The target is subunit IIA of a PTS sugar transporter from Pseudomonadota: MVTTQQLELLAPLSGVLMPLEHVPDPVFSSRLMGDGLCIDPTSQVLCAPLAGVISNLQHTGHAVSITDASGVQVLLHIGLDTVNLGGQGFTCLVEEGQQVVAGQALIEFDADYVAQNARSLLTLMLVVSGESITDVSGSEVLVEAGQPLLRVGAAAQASTSTSLPDTSVMLSPLTTSIRVS

The starting design is a 68-residue minibinder: RRFRRQFRRNFLRNLRRRFPGLKSARLRKRRSDGSDGWVTLDLDDDDDDDVDWDDIADNFDFVFEPIE

The predicted pose of the binder on its target:
């Protein structure tokens, strides 16, 4: 039995899970950046949800992306409108281009400062490389940093193509048949 | 170089899926103030966009407005 290739993403923070639809920012809540969820945090150290390379680290320290070996790219965005804090309240523990392991500390933030000076502390985890979330682990809304949180599905559908997204086509219905929910 | 080309494709696909039939929209960086920072997206023309997608892919904070 051949299993679909799936990536497990760990919770990057402890806190309360919330759906993207509840985020008061239309770019995120409309999934323009990708599929995902958010956490209302109870911890203050953002951790890597997967192993990979730090592919973008905002100089303000409020957002970071990680690209794993298979090309899946995950964006972590601490709070809303937090770019406007200009780096205050954030301490980066990694740098762009650095290899990280799952669970590794990436950014420390001052949750009280961010909550008092930005629109929201809601922190986003988005898959920005186009893959779909196939499973959200656990039925509970409370999560702890480092626990399995969700899975991201492989592009292959029927199993048979071993050479994933070869030229068997962009015209493939897989990419164009993503349903709007 | 360009995992950012995948970003452009995915972003436009998500945009068209969320706002079916939309012909144009505009984006600006959240840190930009006023109309000088707006970039217009022509959603009817996939190949003729002069948008700096490398800049967009490097930034995660935008204000988005559909244009009817």
């Amino acid at each position: 039995m051949v299993t679909t290739q799936q990536l497990e993403l760990l919770a990057p923070l402890s806190g309360v899970l919330m759906p993207l639809e509840h985020v008061p920012d239309p770019v995120f809540s409309s999934r323009l950046m990708g599929d995902g969820l958010c956490i209302d945090p109870t911890s203050q150290v953002l951790c890597a949800p997967l192993a990979g390379v730090i592919s973008n680290l905002q100089h303000t320290g409020h957002a970071v992306s990680i690209t794993d070996a298979s090309g899946v790219q995950v964006l972590l965005h601490i709070g809303l409108d937090t770019v406007n804090l200009g780096g205050q309240g954030f301490t980066c523990l990694v740098e762009e281009g650095q290899q990280v392991v799952a669970g590794q500390a990436l950014i420390e933030f001052d949750a009280d400062y961010v909550a008092q000076n930005a629109r929201s502390l809601l922190t986003l985890m988005l898959v920005v490389s186009g893959e779909s979330i196939t499973d959200v682990s656990g039925s509970e809304v409370l999560v702890e940093a480092g626990q399995p949180l969700l899975r991201v599905g492989a592009a292959a559908q029927a199993s048979t193509s071993t050479s994933l997204p070869d030229t068997s086509v962009m015209l493939s219905p897989l990419t164009t048949s993503i349903r709007v929910s | 170089r360009r995992f950012r080309r995948q970003f452009r494709r995915n972003f436009l696909r998500n945009l068209r899926r969320r706002f079916p039939g939309l012909k144009s929209a505009r984006l600006r960086k959240r840190r930009s103030d006023g109309s000088d920072g707006w970039v217009t997206l022509d959603l009817d023309d996939d190949d003729d966009d002069d948008v700096d997608w490398d800049d967009i892919a490097d930034n995660f904070d935008f204000v988005f407005e559909p244009i009817e």

The site pairs a hydrophobic patch, made of target V27, L32 and M33, with a more polar region around target Q58, H62, H77 and D81. The binder's first helix lays F7, F11 and L15 against the patch, joined by F64 from its third strand, while its loop residues R30, F60 and D61 reach the polar region. All structures and outcomes here are computed rather than measured, so every statement about binding is a prediction from a modeled interface. Each step edits the best design so far, the incumbent.

The first edit is D48Y, at a binder loop aspartate with no stable hold on the target. Predicted affinity falls sharply. The tyrosine finds no lasting partner either. Elsewhere, binder F11 loses target M33 while binder F19 and F62 gain contacts with the patch, but these changes do not readily explain so large a drop.

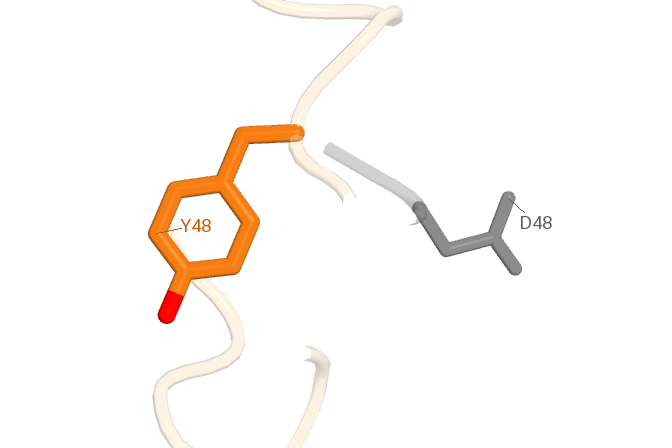
D48Y, with the old side chain gray and the new one orange; target residues, blue in close-ups, are too distant to be drawn here. The close-ups each come from a single predicted structure, whose polar contacts are dashed; some don't hold up in repeat predictions, and the text doesn't count them.

Next comes F62L, in the third strand, where the phenylalanine only grazes target V27. Predicted affinity rises, and this design becomes the incumbent. The leucine rests against V27, and binder F60 adds a contact with target S65. A smaller, branched side chain probably fits beside the valine better than a flat ring does.

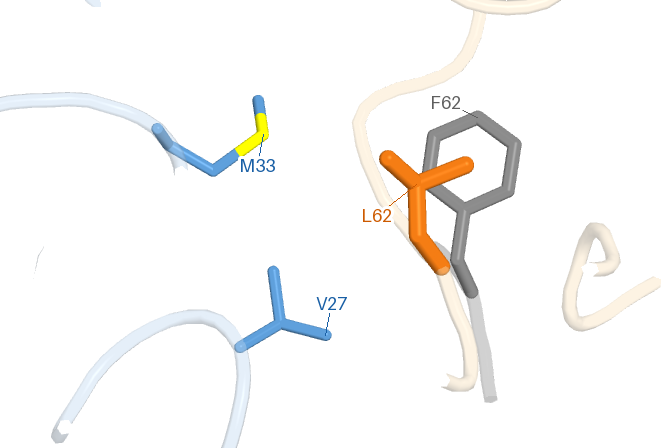
F62L beside target V27 and M33.

Step three combines N59G, F60L and V63S. Binder N59 and V63 brush target Q58 and V27 respectively, while F60 lies across target N56, Q58, A63, S65 and L75. The result is a steep fall in predicted affinity, with no reliable placement of the binder. Glycine may loosen the loop and serine may weaken the strand, but the loss cannot be assigned to any one of the three edits.

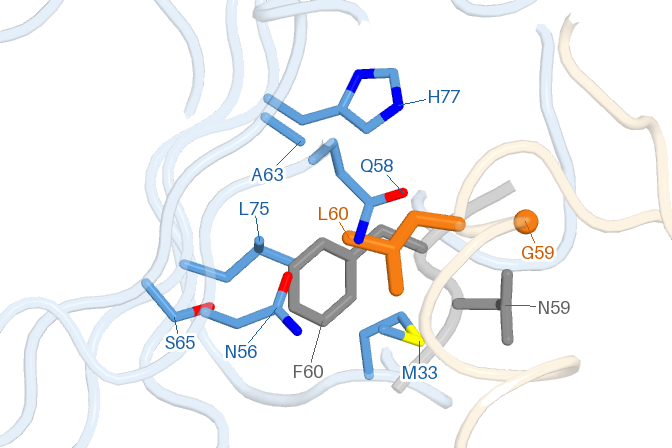
F60L and N59G, with target residues including M33, N56, Q58 and L75.

D61N changes a loop aspartate that hydrogen-bonds to target H62 and H77 and touches target V83. Predicted affinity drops far below the incumbent's, and the binding position becomes uncertain. Asparagine is nearly the same size but swaps a charged oxygen for a hydrogen-bond donor, which suggests that in this pose the two histidines favor a carboxylate.

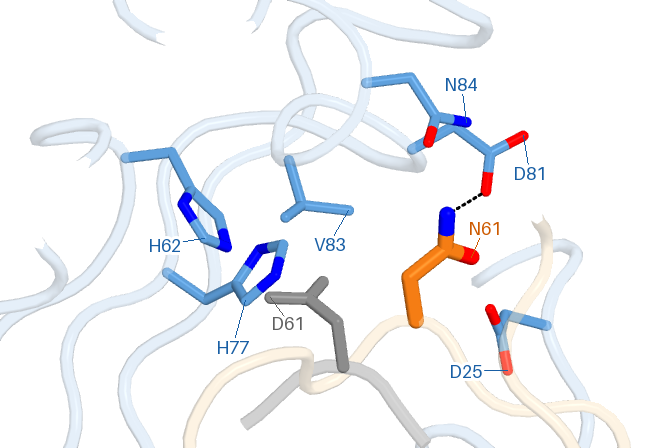
D61N among target H62, H77, D81 and V83.

R17Y replaces an arginine on the first helix that has no persistent target contact. Predicted affinity falls a long way. The tyrosine makes no steady contact either, and binder N10 loses its hydrogen bond to the backbone of target S129. The contacts leave the size of this loss unexplained.

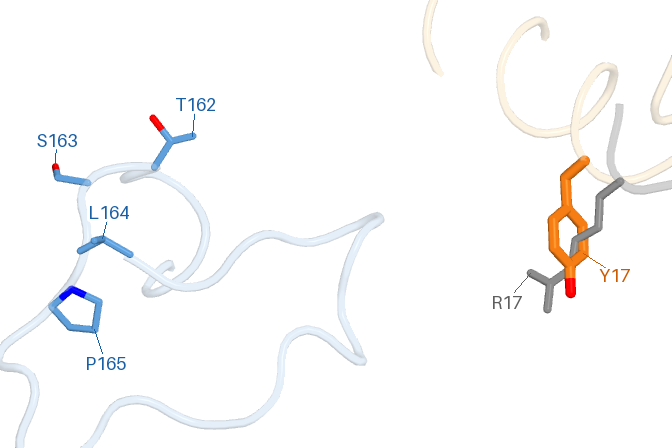
R17Y with target T162, S163, L164 and P165.

Step six is F64L, at a third-strand phenylalanine that leans on target L32. There is a large fall in predicted affinity, and no dependable bound pose emerges. Leucine is still hydrophobic, so the ring's reach or broad face is probably what matters.

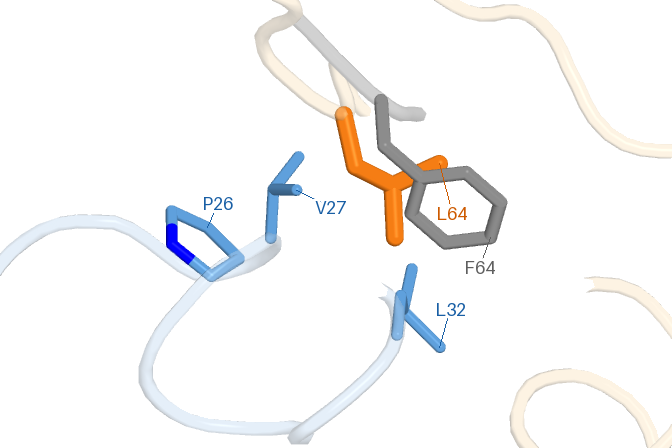
F64L near target P26, V27 and L32.

F11M, F60A and F64L then replace three aromatic rings together. Binder F11 covers target L32 and M33, F60 spans the surface around target Q58 and L75, and F64 meets L32. Predicted affinity falls heavily, leaving the binder without a clear position. F64L alone already does this, so the step says little about the other two edits.

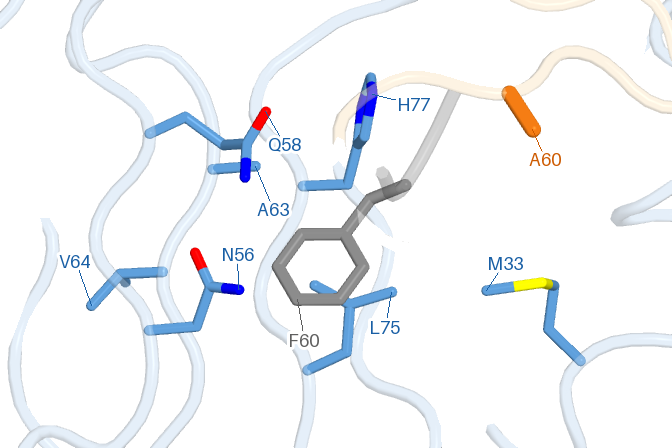
F60A, with target residues including M33, N56, Q58 and L75.

Step eight brings F7V, R31Y and V63S. Binder F7 sits against target M33, while R31 and V63 only skim target N84 and V27 respectively. Predicted affinity falls steeply, and the binder shifts on the site. V7 now touches target V128, the backbone of Y31 hydrogen-bonds to N84, and S63 stays marginal. Binder F3 and Q6 gain contacts, but R30 loses its salt bridge to target D25, and N10 and R18 lose target S129 and S30. The new contacts apparently fail to repay those lost.

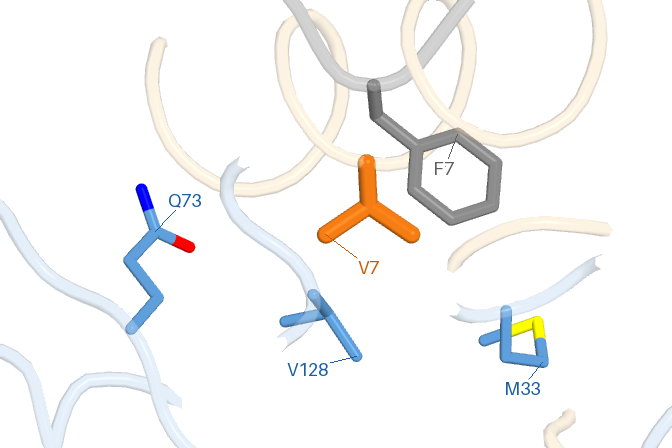
F7V with target M33, Q73 and V128.

F7Q, F60L and L62D follow, altering the binder's contacts with target M33, the surface around target L75, and target V27 respectively. Down goes predicted affinity, by a wide margin, and the model offers no trustworthy pose. Putting a polar amide and a charge against hydrophobic side chains is a plausible cause, since both must shed water with little in return, though neither edit is tested alone.

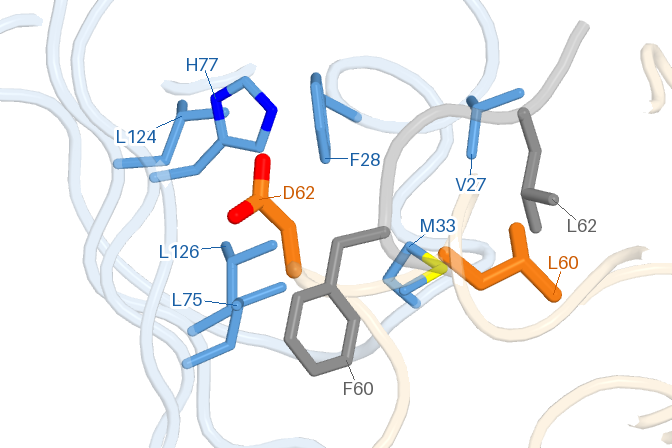
F60L and L62D, with target residues including V27, F28, M33 and L75.

Step ten makes F11L, F60I and L62V. The old residues cover target L32 and M33, the surface around target Q58 and L75, and target V27. Predicted affinity is far lower, and the binder's placement is unresolved. All three replacements are hydrophobic but smaller, hinting that greasiness without the matching size and shape is not enough.

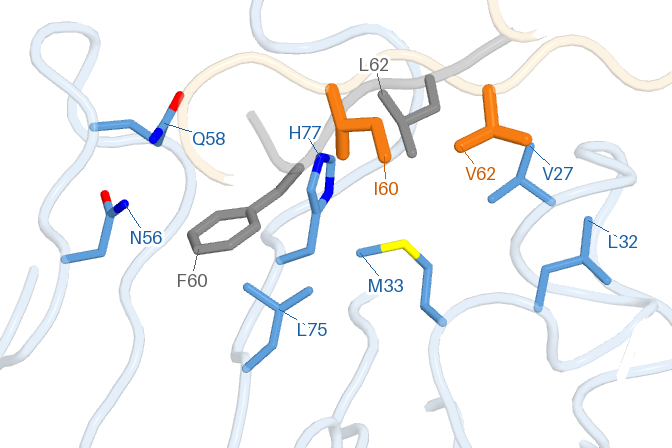
F60I and L62V, with target residues including V27, M33, Q58 and L75.

N10Q, R17D and F19R come next. Binder N10 hydrogen-bonds to the backbone of target S129, R17 has no regular partner, and F19 rests on target S30. A large drop in predicted affinity follows, with no well-defined complex to inspect. The longer amide, the reversed charge or the lost ring could each contribute.

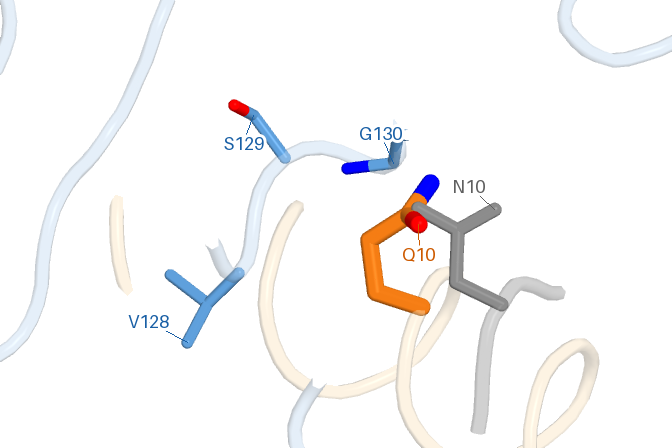
N10Q beside target V128, S129 and G130.

Step twelve combines L15V, R30S and F60L. Binder L15 touches target L32, R30 forms salt bridges with target D25 and D81, and F60 lies over target N56, Q58, A63, S65 and L75. Predicted affinity rises, and all three edits join F62L in the new incumbent.

The binder settles into a shifted pose. V15 keeps the L32 contact, and binder S30 hydrogen-bonds to D81. L60 nestles against target M33, Q58 and L75, while its backbone hydrogen-bonds to target Q58 and H62. Binder F3 leaves target Q73 for S55, N56 and S65, and binder N10 and N14 give up bonds to the backbones of target S129 and R31. Smaller side chains may let the loop seat more closely, but the credit belongs to the set: F60L also appears in two steps where predicted affinity falls.

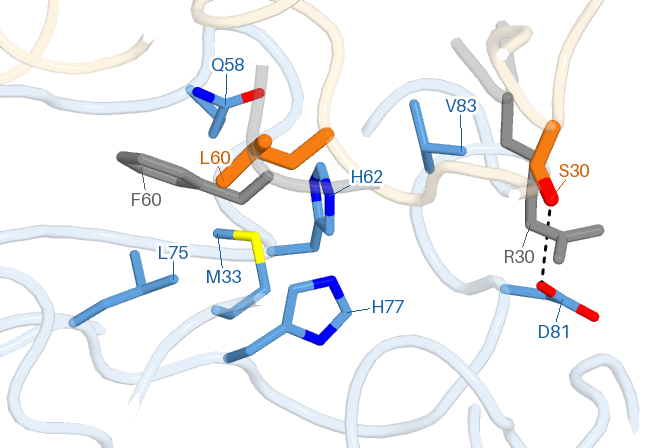
F60L and R30S, with target residues including M33, Q58, H62, L75 and D81.

On this background come R1S, Q6D and D61S. Binder R1 grazes target S55, and Q6 hydrogen-bonds to target Q73. D61 now bonds to target H77 and the backbone of target D81, T82 and V83, close to the like charges of D25 and D81. Predicted affinity is essentially unchanged, so the incumbent stays. S1 bonds to the S55 backbone, D6 keeps Q73, and S61 bonds to D81. Relief from charge repulsion may offset the lost hydrogen bonds, although the accompanying edits could also mask a cost.

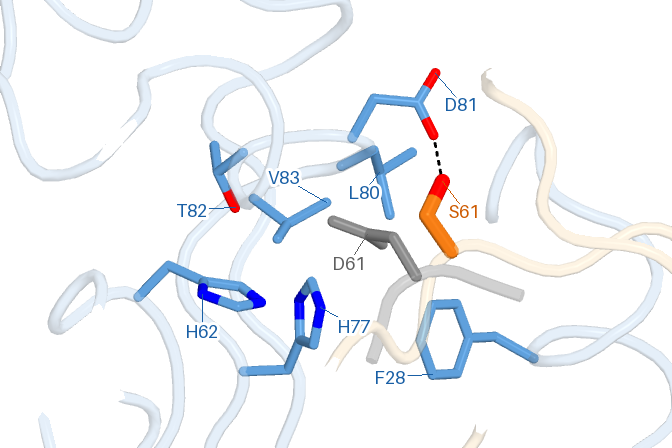
D61S, with target residues including H62, H77, D81, T82 and V83.

Step fourteen tries F64L in the shifted pose, where the ring still meets target L32. Predicted affinity falls sharply. The leucine keeps that contact and binder N10 gains one with target S129, but binder F3 loses target S55 and V128, and R4 loses its salt bridge to target E96. The ring may help hold the binder at an angle that seats its first helix.

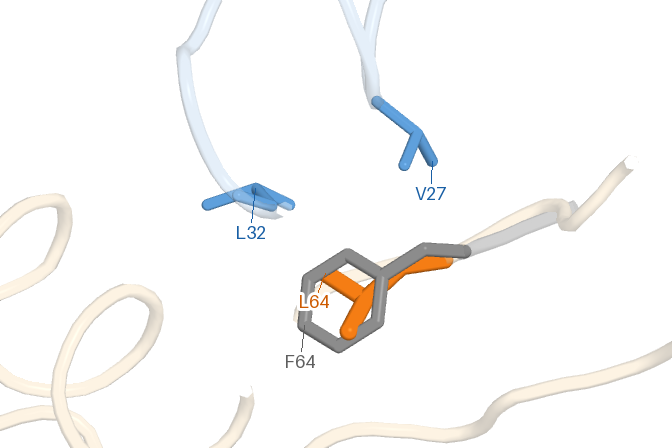
F64L with target V27 and L32.

F11A edits the helix phenylalanine that bridges target L32 and M33. Predicted affinity plunges, and the binder can no longer be placed with confidence. A lone methyl group presumably cannot cover the patch as the ring does.

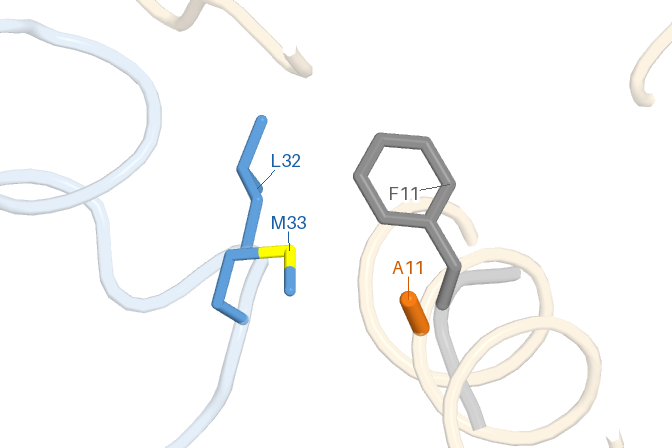
F11A next to target L32 and M33.

The best design overall comes from step twelve and carries L15V, R30S, F60L and F62L. Its interface is confidently modeled, and its predicted affinity is far above that of the starting design.

Its sequence is: RRFRRQFRRNFLRNVRRRFPGLKSARLRKSRSDGSDGWVTLDLDDDDDDDVDWDDIADNLDLVFEPIE

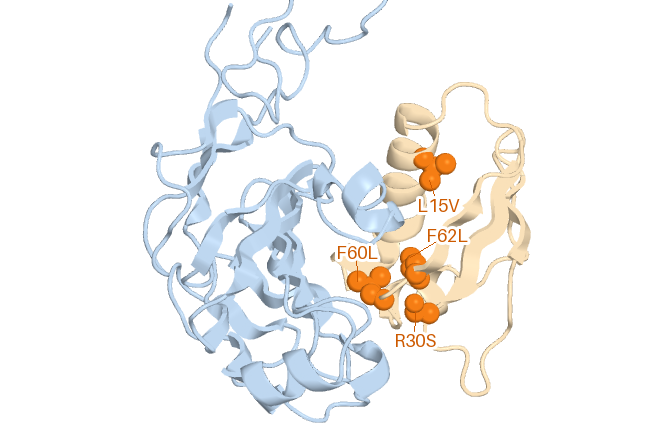
The final complex, with the target pale blue, the binder pale orange and the side chains that differ from the start as orange spheres.

The predictions favor a binder that covers target V27, L32 and M33 with well-fitted hydrophobic side chains. That means aromatic rings at binder positions 11 and 64 and leucine at 62, each supported by a single edit. Binder F7 and V15 complete the cover, though neither is tested alone.

On the polar side, the predictions favor binder L60 and S30 as a set with V15, with the loop backbone hydrogen-bonding to target Q58 and H62. Position 61 appears to need a suitable hydrogen-bonding group near target H77 and D81: aspartate serves in both poses, asparagine fares badly in the earlier one, and serine is tolerated alongside other edits in the later one.

They weigh against shrinking binder F11 or F64 and, less certainly, against polar side chains at 7 and 62. They also disfavor tyrosine at 17 or 48, so a position without steady target contacts is not necessarily free to change.